Designing a nanobody against ferrous iron transport protein A

The target is ferrous iron transport protein A from Cellvibrionales: MPDTAESTDGPMTLRKLHQGRSGVVSHLTSELSEALATRLTDLGFRVGQRVHCIQQPGFGAPRVYRVNGSTYSLDNQLAEQVVLIDDSTS

The starting binder is a nanobody, numbered sequentially along its chain: QVKLEESGGGLVQAGGSLRLSCAASGRTDDITISGWFRQTPGKERELVAAIKVRDGKTHYADSVKGRFTISRDNAKSTVYLQMNSLKPEDTAVYYCAAFLRGSEGFYWGPGTQVTVSS

Predicted starting complex, target first:
């Protein structure tokens, strides 16, 4: 639950999305190069698109996401750059 | 499905205010997120603000935080965007958007032009 006194530790991102849940993409952060942002957008990580977290392997392994029927592994650094409006169950 | 109609756009001086409205009809009971996006020529549509229907939680683009406020009248299925302290860079076509339960993407209105003169 977010707090209006800014006690929240930052925006909701794919990195914070738990296995079995989905979220709707808000934007990609400016930390991404234009080339990386274009590539992620082409894969389906684009404004307004629902993305599902399929697997959350332990010990730093890349997380697995489904978007538009396709599945992709994103390392945690990339997943942190995909900001979500919020999360929900699928 | 769902039909969205925006109103309230127009021309305003920098520093001024506008209030956008969006009426939804059709499958309004299935709406889970209401929001506003904007687009300038040559750029992709960007999220401005969103509100979750169930709990009222809001989400804003960093560029509009503190200046814009999204709200929703659940009884009328109407969403509003109060835009204060407008800047020329806020000039865009503003789209009302609704995310329906079970969908993979937003449904969009036709858009309303907002022009902020310097």
């Amino acid at each position: 639950m977010p707090d209006t006194a800014e006690s929240t530790d930052g925006p909701m991102t794919l990195r914070k999305l738990h296995q079995g849940r989905s979220g709707v993409v808000s934007h990609l952060t400016s930390e991404l190069s234009e080339a990386l942002a274009t590539r992620l957008t082409d894969l389906g990580f684009r404004v307004g698109q629902r993305v599902h977290c399929i697997q959350q392997p332990g010990f730093g392994a890349p997380r697995v996401y489904r978007v538009n029927g396709s599945t992709y592994s994103l390392d945690n650094q990339l997943a942190e750059q995909v900001v979500l409006i919020d999360d929900s169950t699928s | 499905q769902v039909k969205l109609e925006e109103s309230g756009g127009g021309l305003v001086q920098a520093g001024g205010s506008l209030r956008l409205s969006c009426a939804a009809s059709g499958r309004t009971d299935d709406i889970t997120i209401s929001g506003w996006f904007r687009q300038t020529p040559g750029k992709e549509r960007e999220l401005v603000a969103a509100i979750k229907v169930r709990d009222g939680k809001t989400h804003y683009a960093d560029s509009v935080k503190g200046r814009f406020t999204i709200s929703r009248d659940n009884a009328k299925s109407t969403v509003y965007l109060q835009m204060n302290s407008l800047k020329p860079e806020d000039t865009a076509v503003y789209y009302c958007a609704a995310f329906l339960r079970g969908s993979e993407g937003f449904y969009w209105g036709p858009g309303t032009q907002v022009t902020v003169s310097s």

Every structure and effect described here comes from computer prediction, not from measurement.

What happens when L100K/E104P puts a lysine and a proline into the binder's CDR3 loop? Computed binding goes down sharply. Binder Leu100 originally grazes target Arg50, while binder Glu104 hydrogen-bonds to target Gln49, Arg50 and His52. The variant cannot be placed reliably on the target. Proline lacks an amide hydrogen and may disrupt the backbone pairing with Arg50, though the lysine could also contribute.

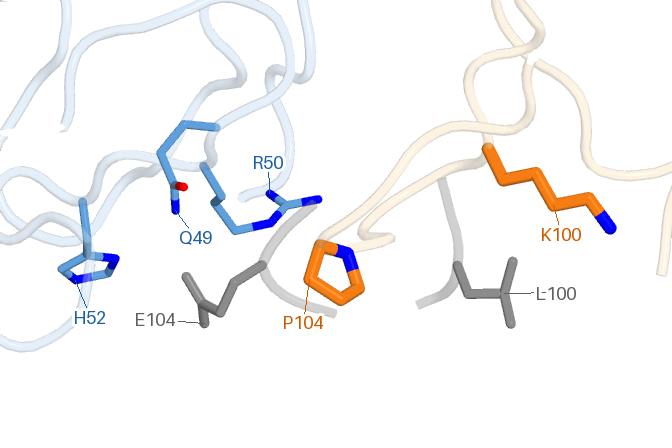
L100K/E104P is shown near target Gln49, Arg50 and His52, with old side chains in gray, new ones in orange and target residues in blue. Dashes in these pictures mark polar contacts in a single prediction; the discussion ignores those that don't recur across predictions.

How does K52R/E104D fare, with both charges preserved? It is a far poorer predicted binder than the starting design, which remains the baseline. There, Lys52 in the binder's CDR2 rests against target Asp86, and binder Glu104 reaches target His52. With a bulkier arginine and a shorter aspartate, no dependable pose emerges, which suggests that charge alone is not enough at one or both positions.

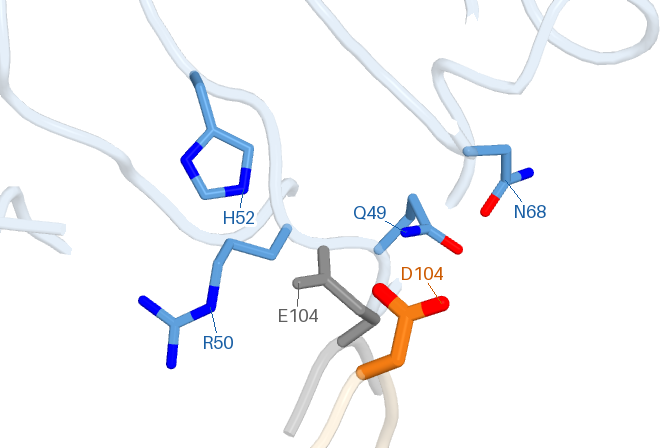
E104D is shown with the variant laid onto the earlier design's pose, beside target Gln49, Arg50, His52 and Asn68.

What about T32I/K57R, in CDR1 and CDR2? The predicted effect is positive, and the pair enters the baseline. Binder position 32 has no lasting contact with the target as either threonine or isoleucine, and position 57 only brushes target Asp86 as either lysine or arginine. The contacts do not explain the gain.

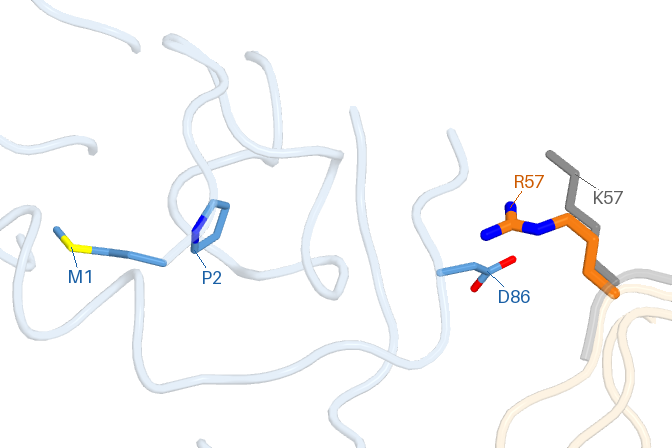
K57R is shown with target Met1, Pro2 and Asp86.

Does it matter if I32A/G102E trims that isoleucine and adds an acid to CDR3? Predicted binding is greatly reduced. In the baseline, binder Ile32 has no steady partner and Gly102 just reaches target Arg50. The variant has no trustworthy pose to compare, so neither substitution can be singled out.

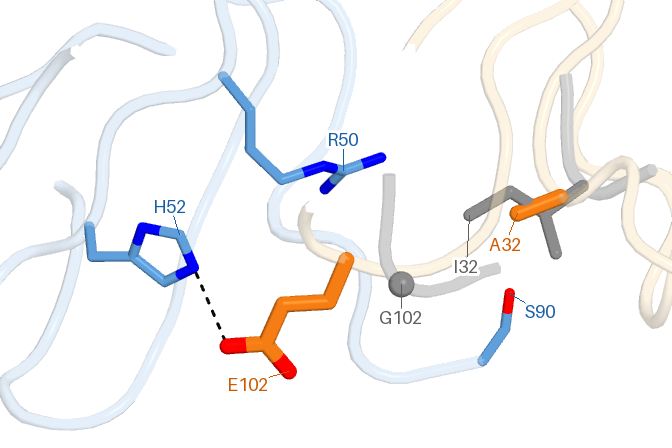
I32A/G102E is shown with target Arg50, His52 and Ser90.

What if F99W/F106L enlarges one CDR3 aromatic side chain and replaces the other with leucine? The predicted effect is strongly negative. Binder Phe99 lies against target Val24 and Arg50 in the baseline, and binder Phe106 against target Gly48 and Ile85, but the variant's placement is uncertain. Tryptophan may be too bulky for its spot, although this trial cannot separate that from the loss of the ring at 106.

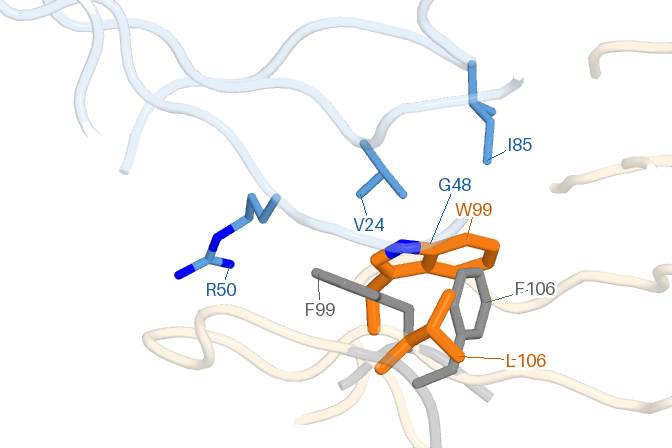
F99W/F106L is shown among target Val24, Gly48, Arg50 and Ile85.

What comes of D55N/G102D, which removes an acid from CDR2 and adds one to CDR3? Computed binding goes up, and both substitutions are kept. Binder position 55 has no steady contact before or after, and Asp102 touches target Arg50 as lightly as the glycine does. Next door, however, binder Arg101 gains a backbone hydrogen bond to Arg50. An aspartate near that positive charge may help settle the loop, but its share of the gain is not isolated.

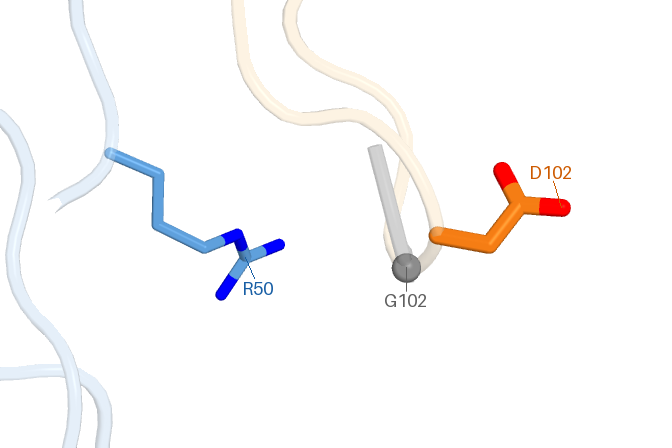
G102D is shown beside target Arg50.

And F99L on its own? This is a better predicted binder and becomes the baseline. Leucine keeps the phenylalanine's contacts with target Val24 and Arg50, but the nanobody shifts. Binder Ile33 now meets target Asp87, and binder Lys52 gains hydrogen bonds to target Ser88. In exchange, target Ser26 loses its packing with binder Leu47 and its hydrogen bond with binder His59, and binder Ala50 leaves target Ile85. The smaller hydrophobic side chain seems to let the binder lean toward the target's C-terminal tail.

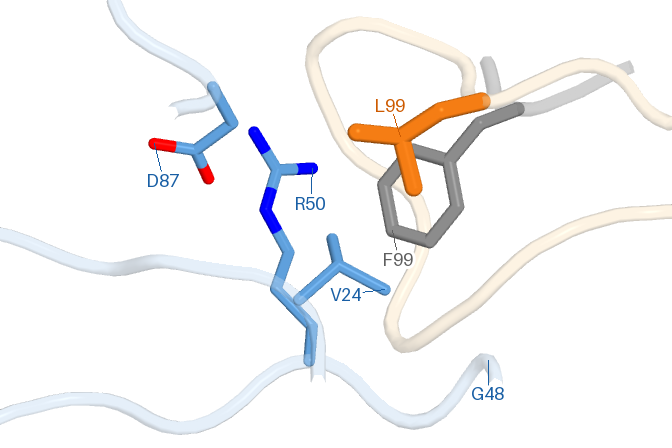
F99L is shown with target Val24, Gly48, Arg50 and Asp87.

How does the design respond when D102E/S103N lengthens two neighboring side chains? Predicted binding is reduced. Binder position 102 still skims target Arg50, and 103 keeps its backbone hydrogen bond to it. Elsewhere, binder Glu104 gains packing against target His52, but binder Lys52 and Leu99 lose theirs against target Asp86 and Val24, respectively, and binder Leu100 loses a backbone hydrogen bond to Arg50. The longer side chains may disturb how the loop sits.

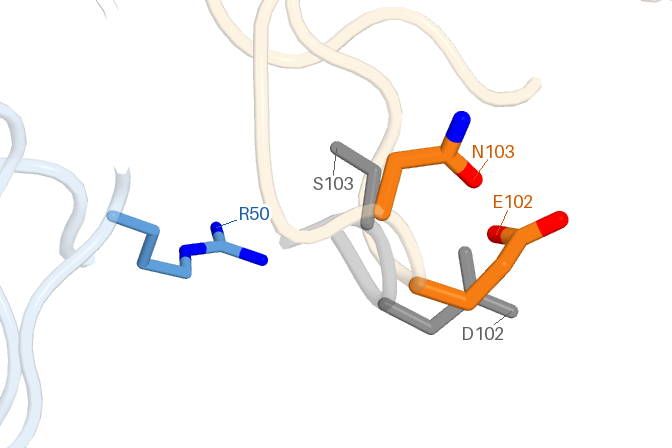
D102E/S103N is shown next to target Arg50.

What does L100P/G105D do, introducing a proline and replacing a glycine? Computed binding falls a long way. Binder Leu100's backbone hydrogen bond to target Arg50 gives way to a faint contact. Binder Asp105 still grazes target Gly48 and Gln49 but, unlike the glycine, not Arg50, and binder Leu99 comes away from target Val24. Both substitutions restrict the backbone, so either could distort the loop.

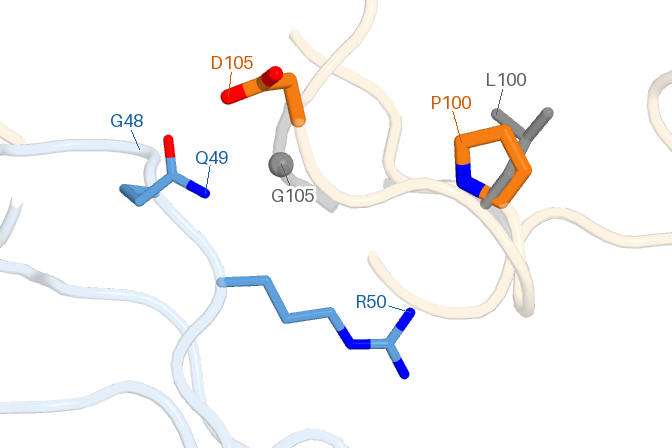
L100P/G105D is shown along target Gly48, Gln49 and Arg50.

What if I32T restores the original threonine in CDR1? The result is a much poorer predicted binder. In the present pose, binder Ile32 lightly touches target Arg50, Asp87 and Thr89, whereas threonine holds no steady contact. Binder Asn55 and Arg101 also lose hydrogen bonds to target Ser90 and Arg50, respectively, and binder Trp108 leaves target Gly48. This single substitution shows that Ile32 matters here, perhaps because its larger, nonpolar side chain supports the surrounding loops.

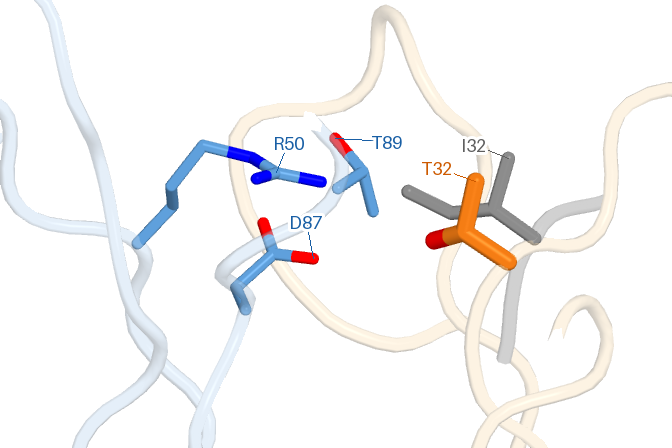
I32T is shown with target Arg50, Asp87 and Thr89.

How about R57E/E104D, reversing a charge in CDR2 and shortening an acid in CDR3? The predicted effect is large and negative. Binder position 57 loses its slight contact with target Ser90, and Asp104 keeps the backbone bonds to target Gln49 and Arg50 but loses the bond to His52. Binder Lys52 gains a hydrogen bond to the backbone of target Asp86, yet gives up its salt bridge and packing there, along with its bond to the backbone of target Ser88. A new negative charge near the acidic tail is a plausible cause, though Asp104 may share the blame.

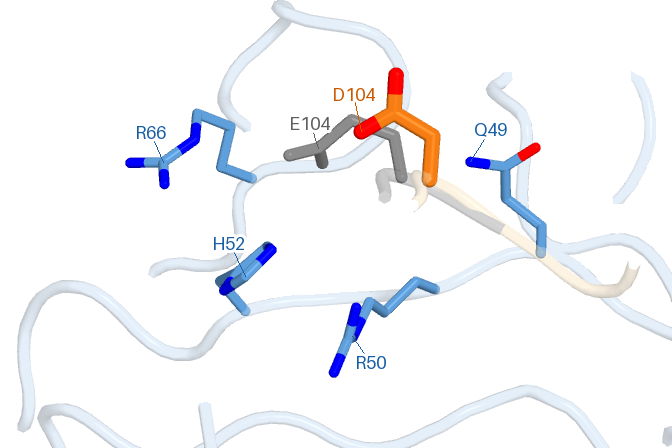
E104D is shown with target Gln49, Arg50, His52 and Arg66.

What happens when E104T removes that acid altogether? Predicted binding is essentially unchanged, and the baseline keeps Glu104. Threonine preserves the backbone hydrogen bonds to target Gln49 and Arg50 while losing the bond to target His52. The backbone therefore appears to do the important work here, and the missing His52 bond alone is unlikely to explain the previous trial.

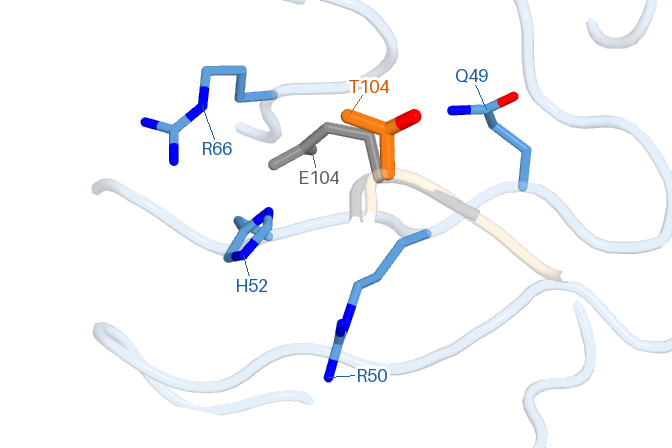
E104T is shown with target Gln49, Arg50, His52 and Arg66.

What does K52R do without an accompanying substitution? Computed binding goes down steeply. Arginine retains the salt bridge to target Asp86 and the bond to the backbone of target Ser88, and adds a bond to the Asp86 backbone. It lacks lysine's packing against Asp86 and the other hydrogen bond to Ser88, and binder Asn55 lets go of target Ser90. Lysine's compact amino group probably fits this stretch of tail better than a broad guanidinium group.

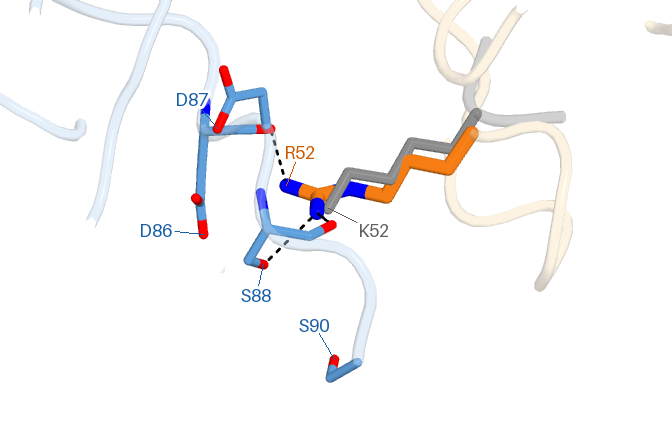
K52R is shown beside target Asp86, Asp87, Ser88 and Ser90.

How does a more polar CDR3 perform, with L100T/S103E? Predicted binding is much reduced. Both binder positions keep their backbone hydrogen bonds to target Arg50. Binder Ile32 gains packing against target Asp87, while binder Lys52 and Trp108 lose theirs against target Asp86 and Gly48, respectively. These changes give no clear cause, but evidently an extra acid near Arg50 does not guarantee a gain.

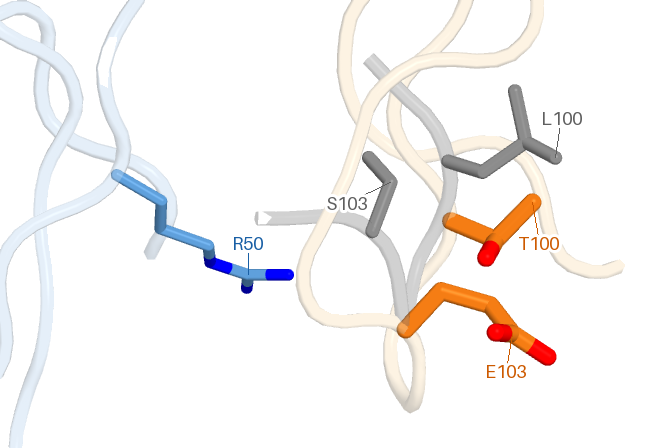
L100T/S103E is shown around target Arg50.

What follows from I32T/G105A, which pairs the CDR1 threonine with an added methyl group in CDR3? The predicted effect is heavily negative. Binder Ala105 packs against target Gln49, which glycine only brushes, but Thr32 loses the isoleucine's light contacts, and binder Lys52 and Trp108 again lose their packing. Since I32T alone already costs a great deal, this trial says little about the alanine.

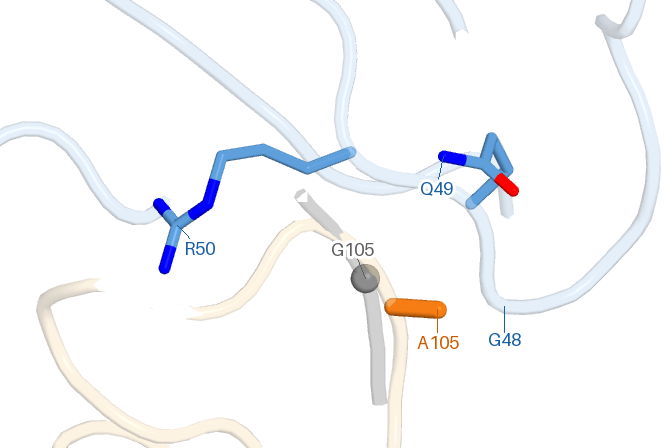
G105A is shown with target Gly48, Gln49 and Arg50.

What about S103I, exchanging a small polar side chain for a branched hydrophobic one? It makes a far poorer predicted binder. The backbone hydrogen bond to target Arg50 survives, so the contacts offer no explanation. Every larger residue tried at binder position 103 accompanies a decline, which hints that the loop needs serine's small size or its hydroxyl, although only isoleucine is tested alone.

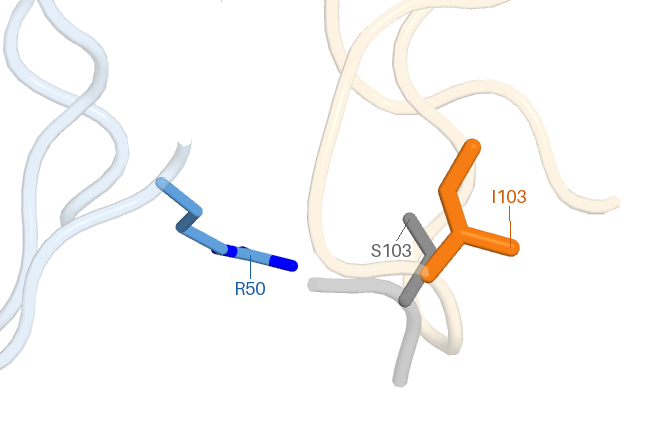
S103I is shown beside target Arg50.

How do the adjacent substitutions G105A/F106L behave together? Predicted binding is improved, and both join the baseline. Binder Ala105 turns a glancing contact into packing against target Gln49. Binder Leu106 gives up the phenylalanine's contact with target Ile85, but still rests on target Val24 and Gly48 and keeps the backbone pairing with Gly48. Binder Glu104 gains packing against target His52, while binder Trp108 leaves Gly48. Each substitution appears earlier in a losing pair, a reminder that a pair's result does not settle the value of either member.

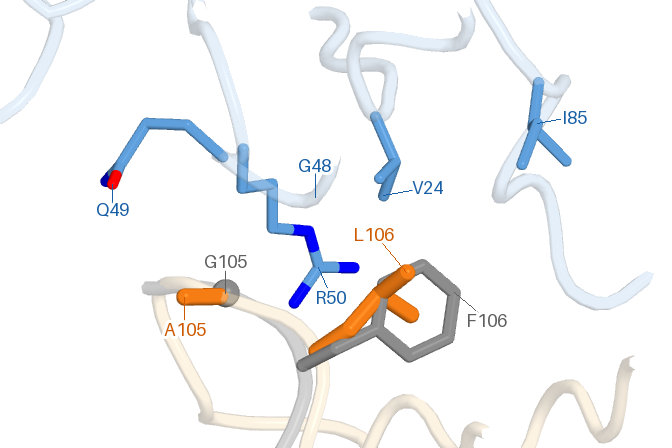
G105A/F106L is shown with target Val24, Gly48, Gln49, Arg50 and Ile85.

The best design overall carries T32I/D55N/K57R/F99L/G102D/G105A/F106L. It is a far better predicted binder than the starting nanobody, and its interface is modelled with confidence.

Its sequence is: QVKLEESGGGLVQAGGSLRLSCAASGRTDDIIISGWFRQTPGKERELVAAIKVRNGRTHYADSVKGRFTISRDNAKSTVYLQMNSLKPEDTAVYYCAALLRDSEALYWGPGTQVTVSS

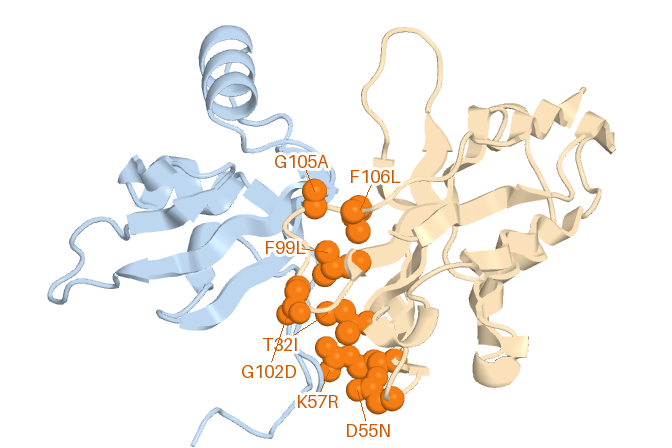
The whole final complex is shown with the target in pale blue, the binder in pale orange and the side chains that differ from the start as orange spheres.

What, then, does this target want from a binder? The predictions favor a CDR3 that lays its backbone along the target strand from Gly48 to Arg50, hydrogen-bonding through binder positions 100, 101, 103, 104 and 106. They favor moderately sized hydrophobic side chains against target Val24, with leucine at binder position 99 and, together with Ala105, at 106. Serine is preferred at 103, Asp102 is favored in combination with Asn55, and position 104 accepts glutamate or threonine.

At the target's tail, the predictions favor lysine at binder position 52 to engage target Asp86 and Ser88, and isoleucine at 32 against target Thr89. Binder Ile33 meets target Asp87, and the framework's Phe37 and Leu47 cover target Val47 and Ile85, though none of these is varied.

The clearest substitutions to avoid are K52R, I32T and S103I, each of which sharply lowers predicted binding alone. Prolines in CDR3, tryptophan at 99, glutamate at 57 or 102 and aspartate at 104 also deserve caution, but the evidence against them comes only from paired substitutions.